The target is a bacterial Lrp/AsnC family transcriptional regulator.

Target sequence: MDDLDVTLIGLFAAEPRIGVLEASRRLGVARGTVQARLDKLVARGVITGWGPDLDPEALGYPVTAFLTLEIRQGSGHDSVAAHLARIAEVLEAFTITGAGDMWCRVVARSNTDLQRVIDLVLGDEGIVRSTTVIALARQVPYRVLPLARA

Starting binder sequence: GRRALEAQLLSIDESADGHVIVSVLVKGMTEPVVFAMKRGEISDEMLDNLGDPEFLRMLADRSQRFLDEHPDDRDADELRRGLANLRALAAEQ

Modelled complex:
Amino acid sequence: MDDLDVTLIGLFAAEPRIGVLEASRRLGVARGTVQARLDKLVARGVITGWGPDLDPEALGYPVTAFLTLEIRQGSGHDSVAAHLARIAEVLEAFTITGAGDMWCRVVARSNTDLQRVIDLVLGDEGIVRSTTVIALARQVPYRVLPLARA
Amino acid sequence: GRRALEAQLLSIDESADGHVIVSVLVKGMTEPVVFAMKRGEISDEMLDNLGDPEFLRMLADRSQRFLDEHPDDRDADELRRGLANLRALAAEQ
């Protein structure tokens, strides 16, 4: 990834609606070059999408919790993962090392609603138990852009 | 009158007999209160009731019974420590 690629990533991150034509004018680079570089970044999987960034709290989900799941021996992690993927409040999940078998980030509208979300997660027979911890303050928001400039 | 009690839910651990072990930090305390309750009873109203000494004593009694029945539960040591804090909170109310 060269200096132009880094500049384009930064520009489109800061001004996502700028468009290829205006980006080419700002950078003094041919429109076709900008388009080809963006297409290449997408094809390589560096740029994974163009959608807006969304805030769960602004969507009415101010509670964030992290669940560690114990999976029954002999159960398929793929089956549990498919179950979790159907739950809108499960924002991400990983198979992990250390204590527990899977970890997921969930959101809820309230502590009452969190109980409902936990019950939905535990609705798969492959999950033996859960341990839930509540996120208190978001100290560093999720972001990837600084890695593009490393 | 009953004072508004600011409380932050910290954790919920699934345990025996349909119970969860719940840890809550009450504003002004340096250590959490911990208690056992039935799964499904966690709510914002439950957290608001932590300002009611009768509710706190009921939670303490239920938590002690849970410990008597499940002394070796993986969360039993945490519950014993946090139950002392729950009882202290009840006595202050």
């Amino acid at each position: 990834m060269d200096d132009l690629d880094v500049t384009l990533i930064g520009l489109f991150a800061a001004e996502p609606r700028i468009g290829v034509l205006e980006a080419s004018r700002r950078l003094g680079v041919a429109r076709g070059t900008v388009q080809a570089r963006l297409d290449k970044l997408v094809a390589r999987g560096v740029i994974t999408g163009w959608g807006p960034d969304l805030d769960p709290e602004a969507l009415g989900y101010p509670v964030t919790a992290f669940l560690t799941l114990e999976i029954r021996q002999g159960s398929g992690h793929d089956s549990v993962a498919a179950h979790l993927a159907r739950i809108a409040e499960v924002l991400e999940a990983f198979t992990i090392t250390g204590a527990g078998d899977m970890w997921c980030r969930v959101v809820a509208r309230s502590n009452t609603d969190l109980q409902r979300v936990i019950d939905l997660v535990l609705g798969d027979e492959g999950i033996v138990r859960s341990t839930t911890v509540i996120a208190l303050a978001r100290q560093v928001p999720y972001r990837v852009l600084p890695l593009a400039r490393a | 009158g009953r004072r508004a009690l600011e409380a932050q839910l910290l954790s919920i651990d699934e345990s025996a007999d349909g119970h969860v072990i719940v840890s809550v930090l009450v504003k002004g305390m340096t250590e959490p209160v911990v208690f056992a309750m039935k799964r499904g009873e966690i709510s914002d109203e439950m957290l608001d009731n932590l300002g009611d000494p009768e509710f706190l004593r009921m939670l303490a009694d239920r938590s002690q019974r849970f410990l008597d029945e499940h002394p070796d539960d993986r969360d039993a040591d945490e519950l014993r420590r946090g139950l002392a804090n729950l009882r202290a909170l009840a006595a202050e109310q």

All structures here are computed rather than measured, as is every judgement of whether a change helps, harms or preserves binding.

## Mutant 1: Glu14Lys

The Glu14Lys mutant is predicted to bind far less tightly than the starting design. Glu14, on the binder's first strand, lies against the target's Leu122, Arg129 and Ser130 and pairs its backbone with Ser130. With lysine, no reliable bound structure emerges. A positive charge so near the target's Arg129 may be the cause.

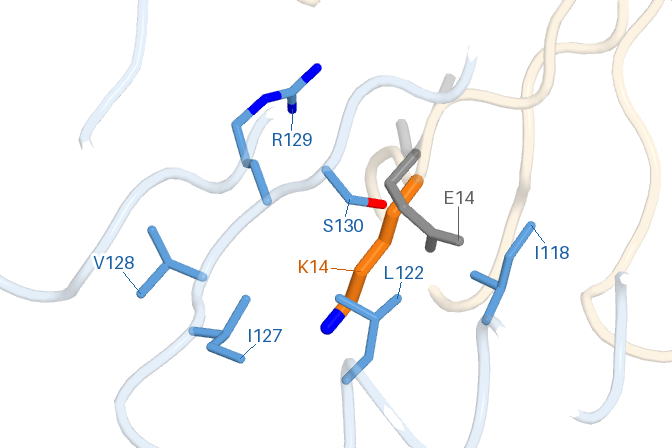
Glu14Lys near the target's Leu122, Arg129 and Ser130, with the old side chain in gray, the new one in orange and target residues in blue. Only one of the repeated predictions is pictured each time, with dashes for its possible hydrogen bonds; the text counts only contacts that most of the models share.

## Mutant 2: Gln8Met and Asp44Asn

Introducing Gln8Met and Asp44Asn is expected to lower binding sharply. Gln8, on the first strand, rests on the target's Leu136. Asp44, in the binder's first helix, hydrogen-bonds to the target's Asn111 and, through its backbone, to Thr112. The mutant cannot be placed on the target with confidence. Asparagine is a weaker hydrogen-bond acceptor than aspartate, but either change could be responsible.

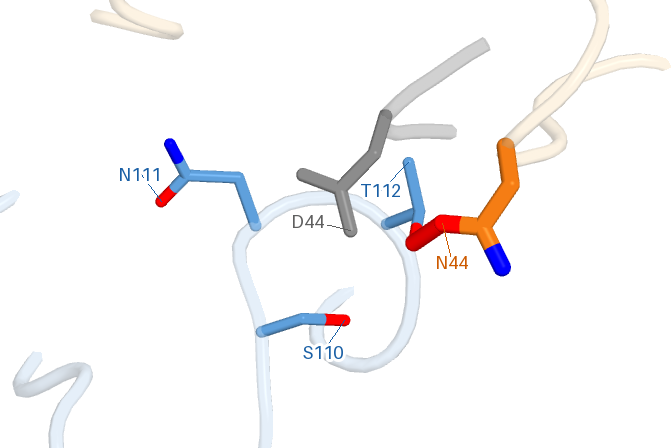
Asp44Asn beside the target's Ser110, Asn111 and Thr112.

## Mutant 3: Leu10Ile and Asp44Gly

Under Leu10Ile and Asp44Gly, the modelled interface becomes much weaker. Leu10, on the first strand, pairs its backbone with the target's Ile134, and isoleucine should in principle allow the same. Glycine removes the Asp44 side chain that bonds to the target's Asn111. No dependable complex is obtained. This again casts suspicion on losing Asp44, without isolating it.

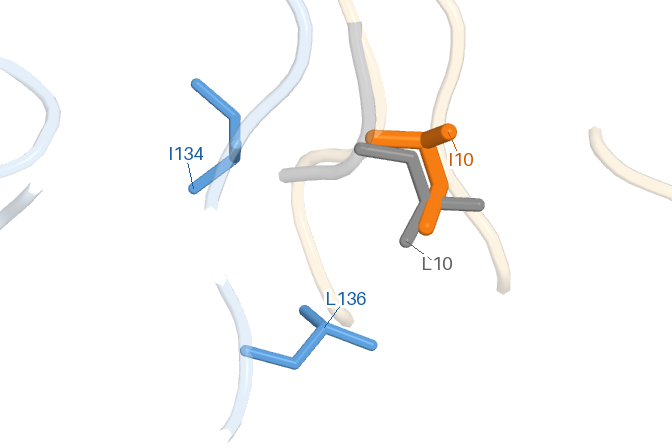
Leu10Ile near the target's Ile134 and Leu136.

## Mutant 4: Gln8Ile

Within the binder, Gln8Ile decreases the predicted affinity. Glutamine packs against the target's Leu136, whereas isoleucine only grazes it, and the binder's Leu47 also loses contact with the target's Asn111. Shape seems to matter more than hydrophobicity here, with the shorter, branched side chain reaching Leu136 less well.

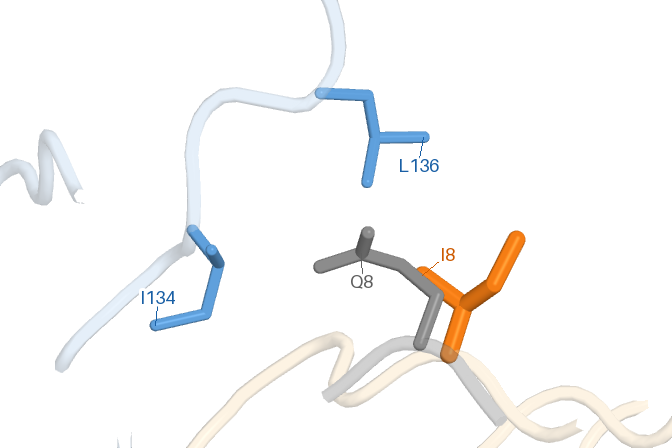
Gln8Ile near the target's Ile134 and Leu136.

## Mutant 5: Glu14Arg

Glu14Arg is predicted to be highly detrimental to binding relative to the starting design, which remains the best so far. The glutamate's contacts with the target's Leu122, Arg129 and Ser130 give way to an uncertain placement of the binder. Together with the lysine result, this suggests that a long, positive side chain fits poorly here.

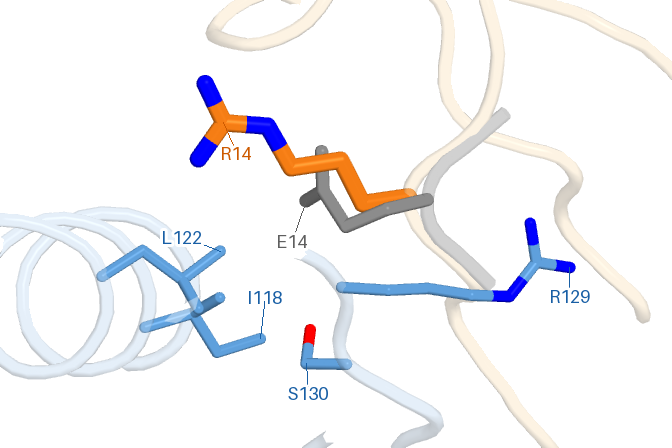
Glu14Arg among the target's Ile118, Leu122, Arg129 and Ser130.

## Mutant 6: Asp13Val

Modelling indicates that Asp13Val strengthens the interface, and the change is carried forward. At this first-strand position, aspartate touches the target's Thr131, while valine packs against both Thr131 and Arg129. Valine favors strand geometry and offers a nonpolar surface, either of which may help.

The contacts of the binder's neighboring Glu14 shift as well. It gives up its backbone bond to the target's Arg129 and its packing on Ser130, hydrogen-bonds to Gln115, touches Ile118 and comes close to the like-charged Asp119. The binder's Leu9 loses contact with the target's Asn111.

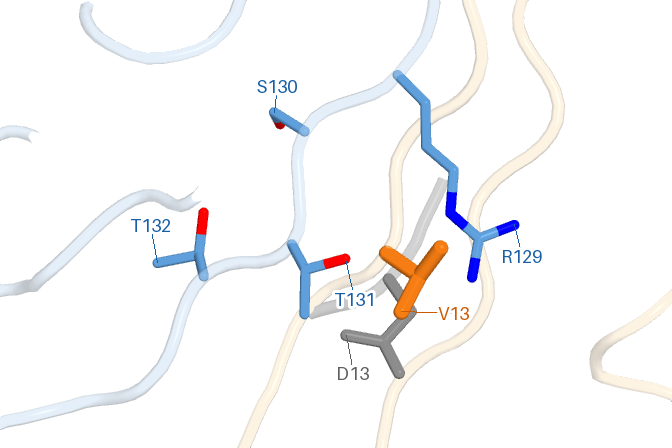
Asp13Val alongside the target's Arg129, Ser130, Thr131 and Thr132.

## Mutant 7: Leu9Phe and Arg74Phe

The mutant carrying Leu9Phe and Arg74Phe is predicted to bind far less tightly than the best design so far. Leu9, on the first strand, sits against the target's Ile134. Arg74, in a binder loop, forms a salt bridge with the target's Glu70 and lies against Arg129 despite their like charges. The mutant has no convincing bound arrangement. Crowding at position 9 and loss of the salt bridge are both plausible causes.

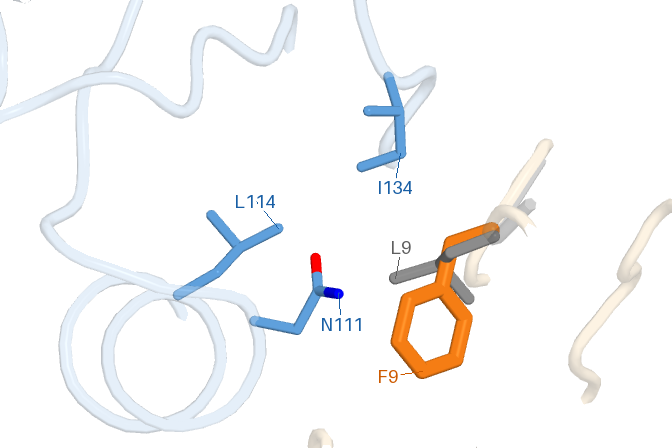
Leu9Phe near the target's Asn111, Leu114 and Ile134.

## Mutant 8: Glu14Gln and Ser15Glu

Introducing Glu14Gln and Ser15Glu is expected to raise binding, and both changes are kept. Gln14 preserves the glutamate's contacts with the target's Gln115, Ile118, Leu122 and Ser130, and replaces the like-charge approach to Asp119 with a hydrogen bond. Next along the strand, Ser15 only brushes the target's Val128 and Arg129, whereas Glu15 packs against Arg129 and forms a salt bridge with it. Each change improves the local charge match, so the gain cannot be assigned to one alone.

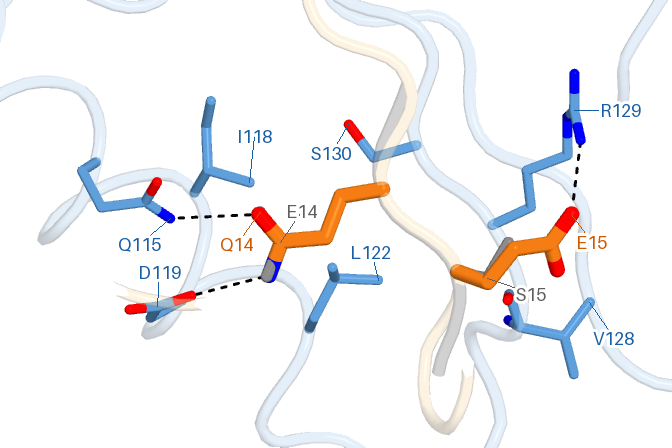
Glu14Gln and Ser15Glu with the target's Gln115, Asp119, Leu122 and Arg129.

## Mutant 9: Ile42Leu

Under Ile42Leu, the computed interface is about as strong as before, and the change is not adopted. Both side chains pack against the target's Gln115 from a binder loop. The contact appears to tolerate different branching in an aliphatic residue of the same size.

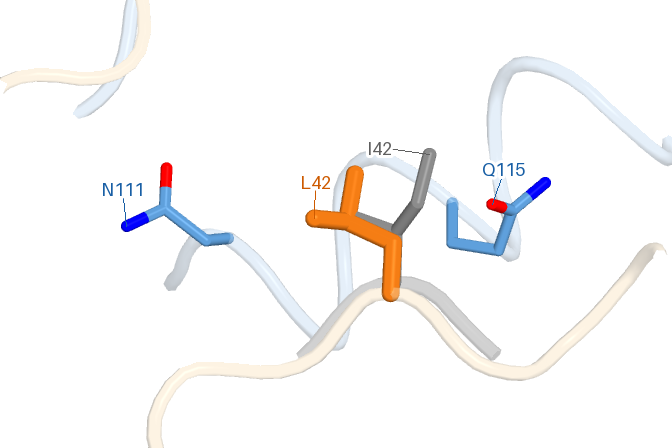
Ile42Leu near the target's Asn111 and Gln115.

## Mutant 10: Leu10Tyr and Ala16Thr

Together, Leu10Tyr and Ala16Thr greatly decrease the binder's predicted affinity. Leu10 pairs its backbone with the target's Ile134, while Ala16, in the loop after the first strand, bonds to the backbone of the target's Val128 and packs against that residue. The mutant's position on the target is unresolved. Larger side chains could disturb either end of this pairing, but the contacts do not show which.

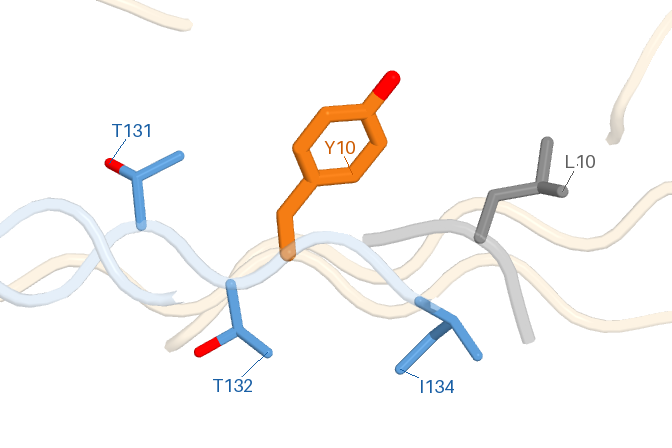
Leu10Tyr, with the mutant laid onto the earlier design's pose, near the target's Thr131, Thr132 and Ile134.

## Mutant 11: Val13Phe

Val13Phe is predicted to be roughly neutral relative to the best design so far, and valine stays. Phenylalanine keeps the contact with the target's Thr131 but not with Arg129, and the binder's Gln14 loses touch with the target's Ile118. Position 13 thus seems to accept nonpolar residues of quite different sizes without needing the Arg129 contact.

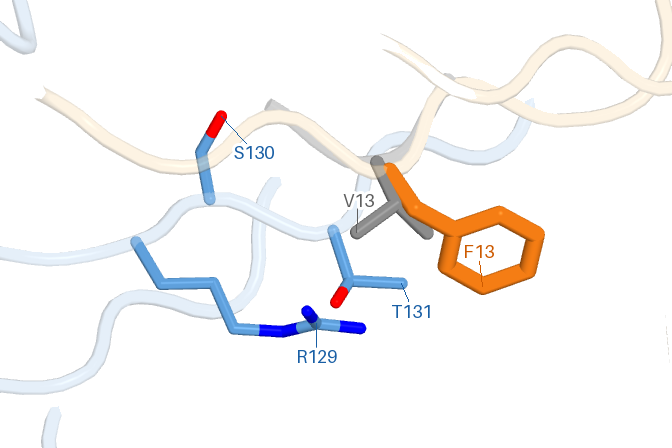
Val13Phe beside the target's Arg129, Ser130 and Thr131.

## Mutant 12: Val20Gln

In the model, Val20Gln strengthens the interface, and it joins the best design so far. Val20, on the binder's second strand, makes no consistent contact with the target. The longer, polar glutamine reaches the target's Gln115 and hydrogen-bonds to it, which probably contributes to the gain. Elsewhere, the binder's Asp44 adds a bond to the backbone of the target's Asn111, while its Gln14 loses contact with the target's Ile118.

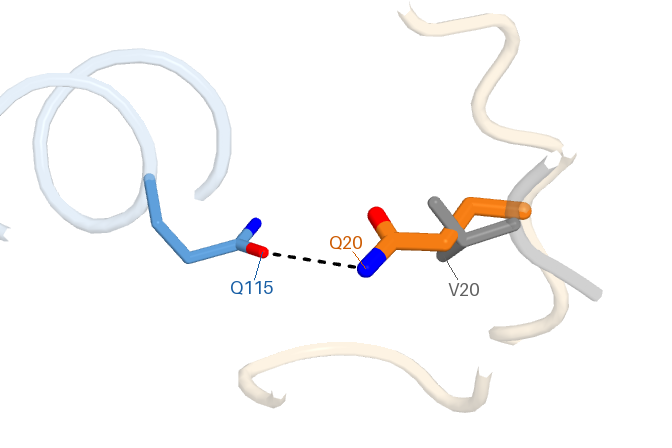
Val20Gln and the target's Gln115.

## Mutant 13: Glu41Pro and Arg74Leu

The mutant with Glu41Pro and Arg74Leu is predicted to bind much less tightly than the best design so far. Pro41, in a binder loop, packs against the target's Gln115, which the glutamate hardly reaches. However, the binder's Gln20 and Ile42 both lose their hydrogen bonds to Gln115, and Ile42 no longer packs against it. Leu74 still touches the target's Arg129 but cannot form the salt bridge with Glu70. A loop reshaped by proline, the missing charge pair or both could explain the drop.

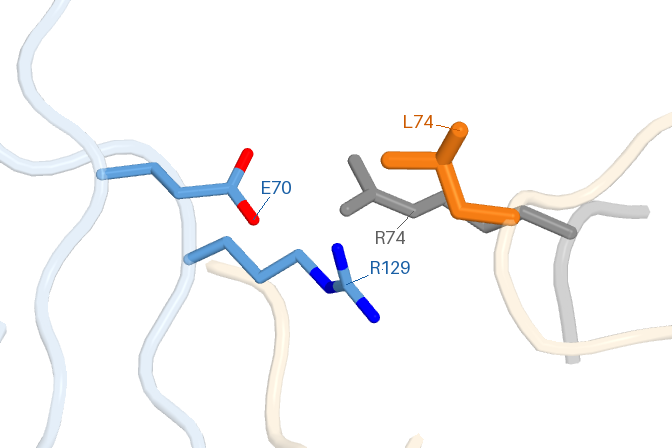
Arg74Leu near the target's Glu70 and Arg129.

## Mutant 14: Arg39Met and Ser43Ala

Introducing Arg39Met and Ser43Ala, both loop changes, is expected to lower binding greatly. Arg39 forms a salt bridge with the target's Asp119, which methionine merely touches. Ser43 rests on the target's Thr112, whereas alanine contacts Asn111 instead. The binder's Ile42 trades its hold on the target's Gln115 for packing on Thr112, and its Asp44 loses the bond to the Asn111 backbone. Renewed packing by the binder's Leu9 and Gln14 apparently cannot offset the lost polar interactions, though the effects of the two changes are not separated.

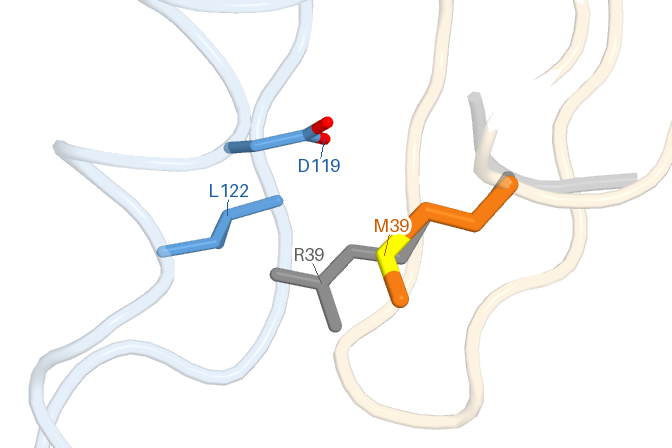
Arg39Met near the target's Asp119 and Leu122.

## Mutant 15: Ile42Val and Ala84Pro

Under Ile42Val and Ala84Pro, the modelled interface becomes stronger, and both changes are retained. Val42 keeps the isoleucine's packing and backbone hydrogen bond with the target's Gln115. Position 84, in the binder's third helix, has no stable target contact as either residue. The binder's Leu9 regains the target's Asn111, and its Asp44 adds a hydrogen bond to the target's Thr112. The binder may be seated slightly differently, but the contacts do not reveal which change is responsible.

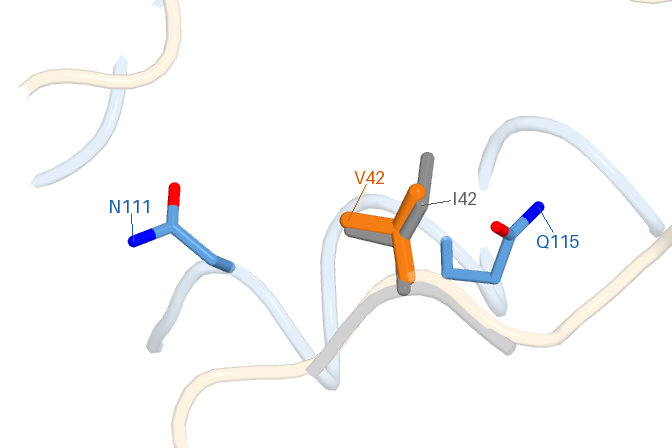
Ile42Val near the target's Asn111 and Gln115.

## Mutant 16: Leu9Ala and Glu15Asp

Within the binder, Leu9Ala and Glu15Asp cause a large decrease in predicted affinity. Asp15 preserves the packing and salt bridge with the target's Arg129, but Ala9 loses the leucine's contacts with Asn111 and Ile134. The binder's Gln8 and Val42 also let go of the target's Leu136 and Gln115, respectively, although its Leu10 now packs on Ile134 and its Val13 on Arg129. The shortened side chain at position 9 is the likelier cause, but it is not tested alone.

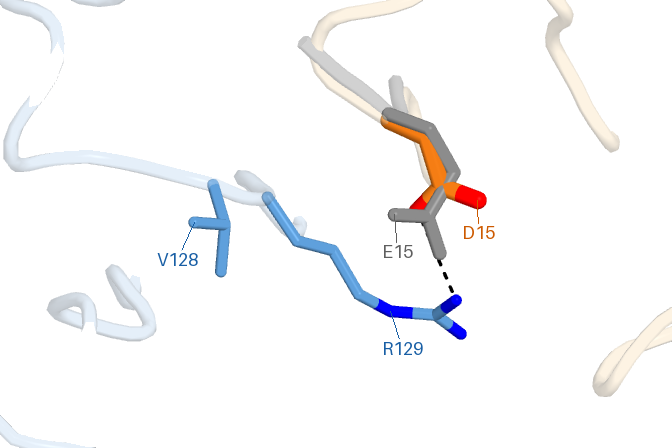
Glu15Asp beside the target's Val128 and Arg129.

## What the predictions favor

The best design overall is mutant 15, which carries Asp13Val, Glu14Gln, Ser15Glu, Val20Gln, Ile42Val and Ala84Pro. It has a confidently modelled interface and is predicted to bind far better than the starting design.

Final binder sequence: GRRALEAQLLSIVQEADGHQIVSVLVKGMTEPVVFAMKRGEVSDEMLDNLGDPEFLRMLADRSQRFLDEHPDDRDADELRRGLPNLRALAAEQ

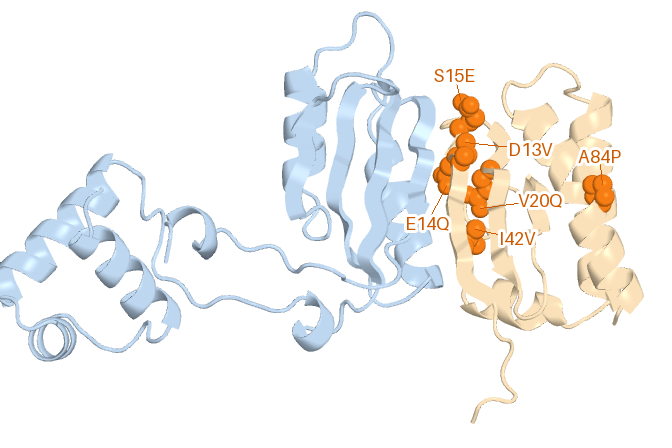
The final complex, with the target in pale blue, the binder in pale orange and side chains that differ from the start as orange spheres.

The predictions favor a binder strand that pairs with the target's strand, using the backbone of binder residues 10, 12, 14 and 16 against the target's Ile134, Thr132, Ser130 and Val128. Along it, they favor glutamine over isoleucine at 8, leucine at 9 and a nonpolar residue at 13. A neutral amide at 14 suits the target's Gln115 and Asp119, and glutamate at 15 complements its Arg129.

Beyond the strand, the target's Gln115 is well served by glutamine at binder position 20 and an aliphatic residue at 42. The binder's Asp44 hydrogen-bonds to the target's Ser110, Asn111 and Thr112, with its Ser43 and Leu47 packing alongside. Its Arg39, Arg74 and Asp75 form salt bridges with the target's Asp119, Glu70 and Arg129, respectively.

The clearest thing to avoid is a positive side chain at binder position 14. The predictions also caution against resizing Leu9, enlarging Leu10 or Ala16, and removing the charge of Arg39, Asp44 or Arg74, although that evidence comes only from paired changes.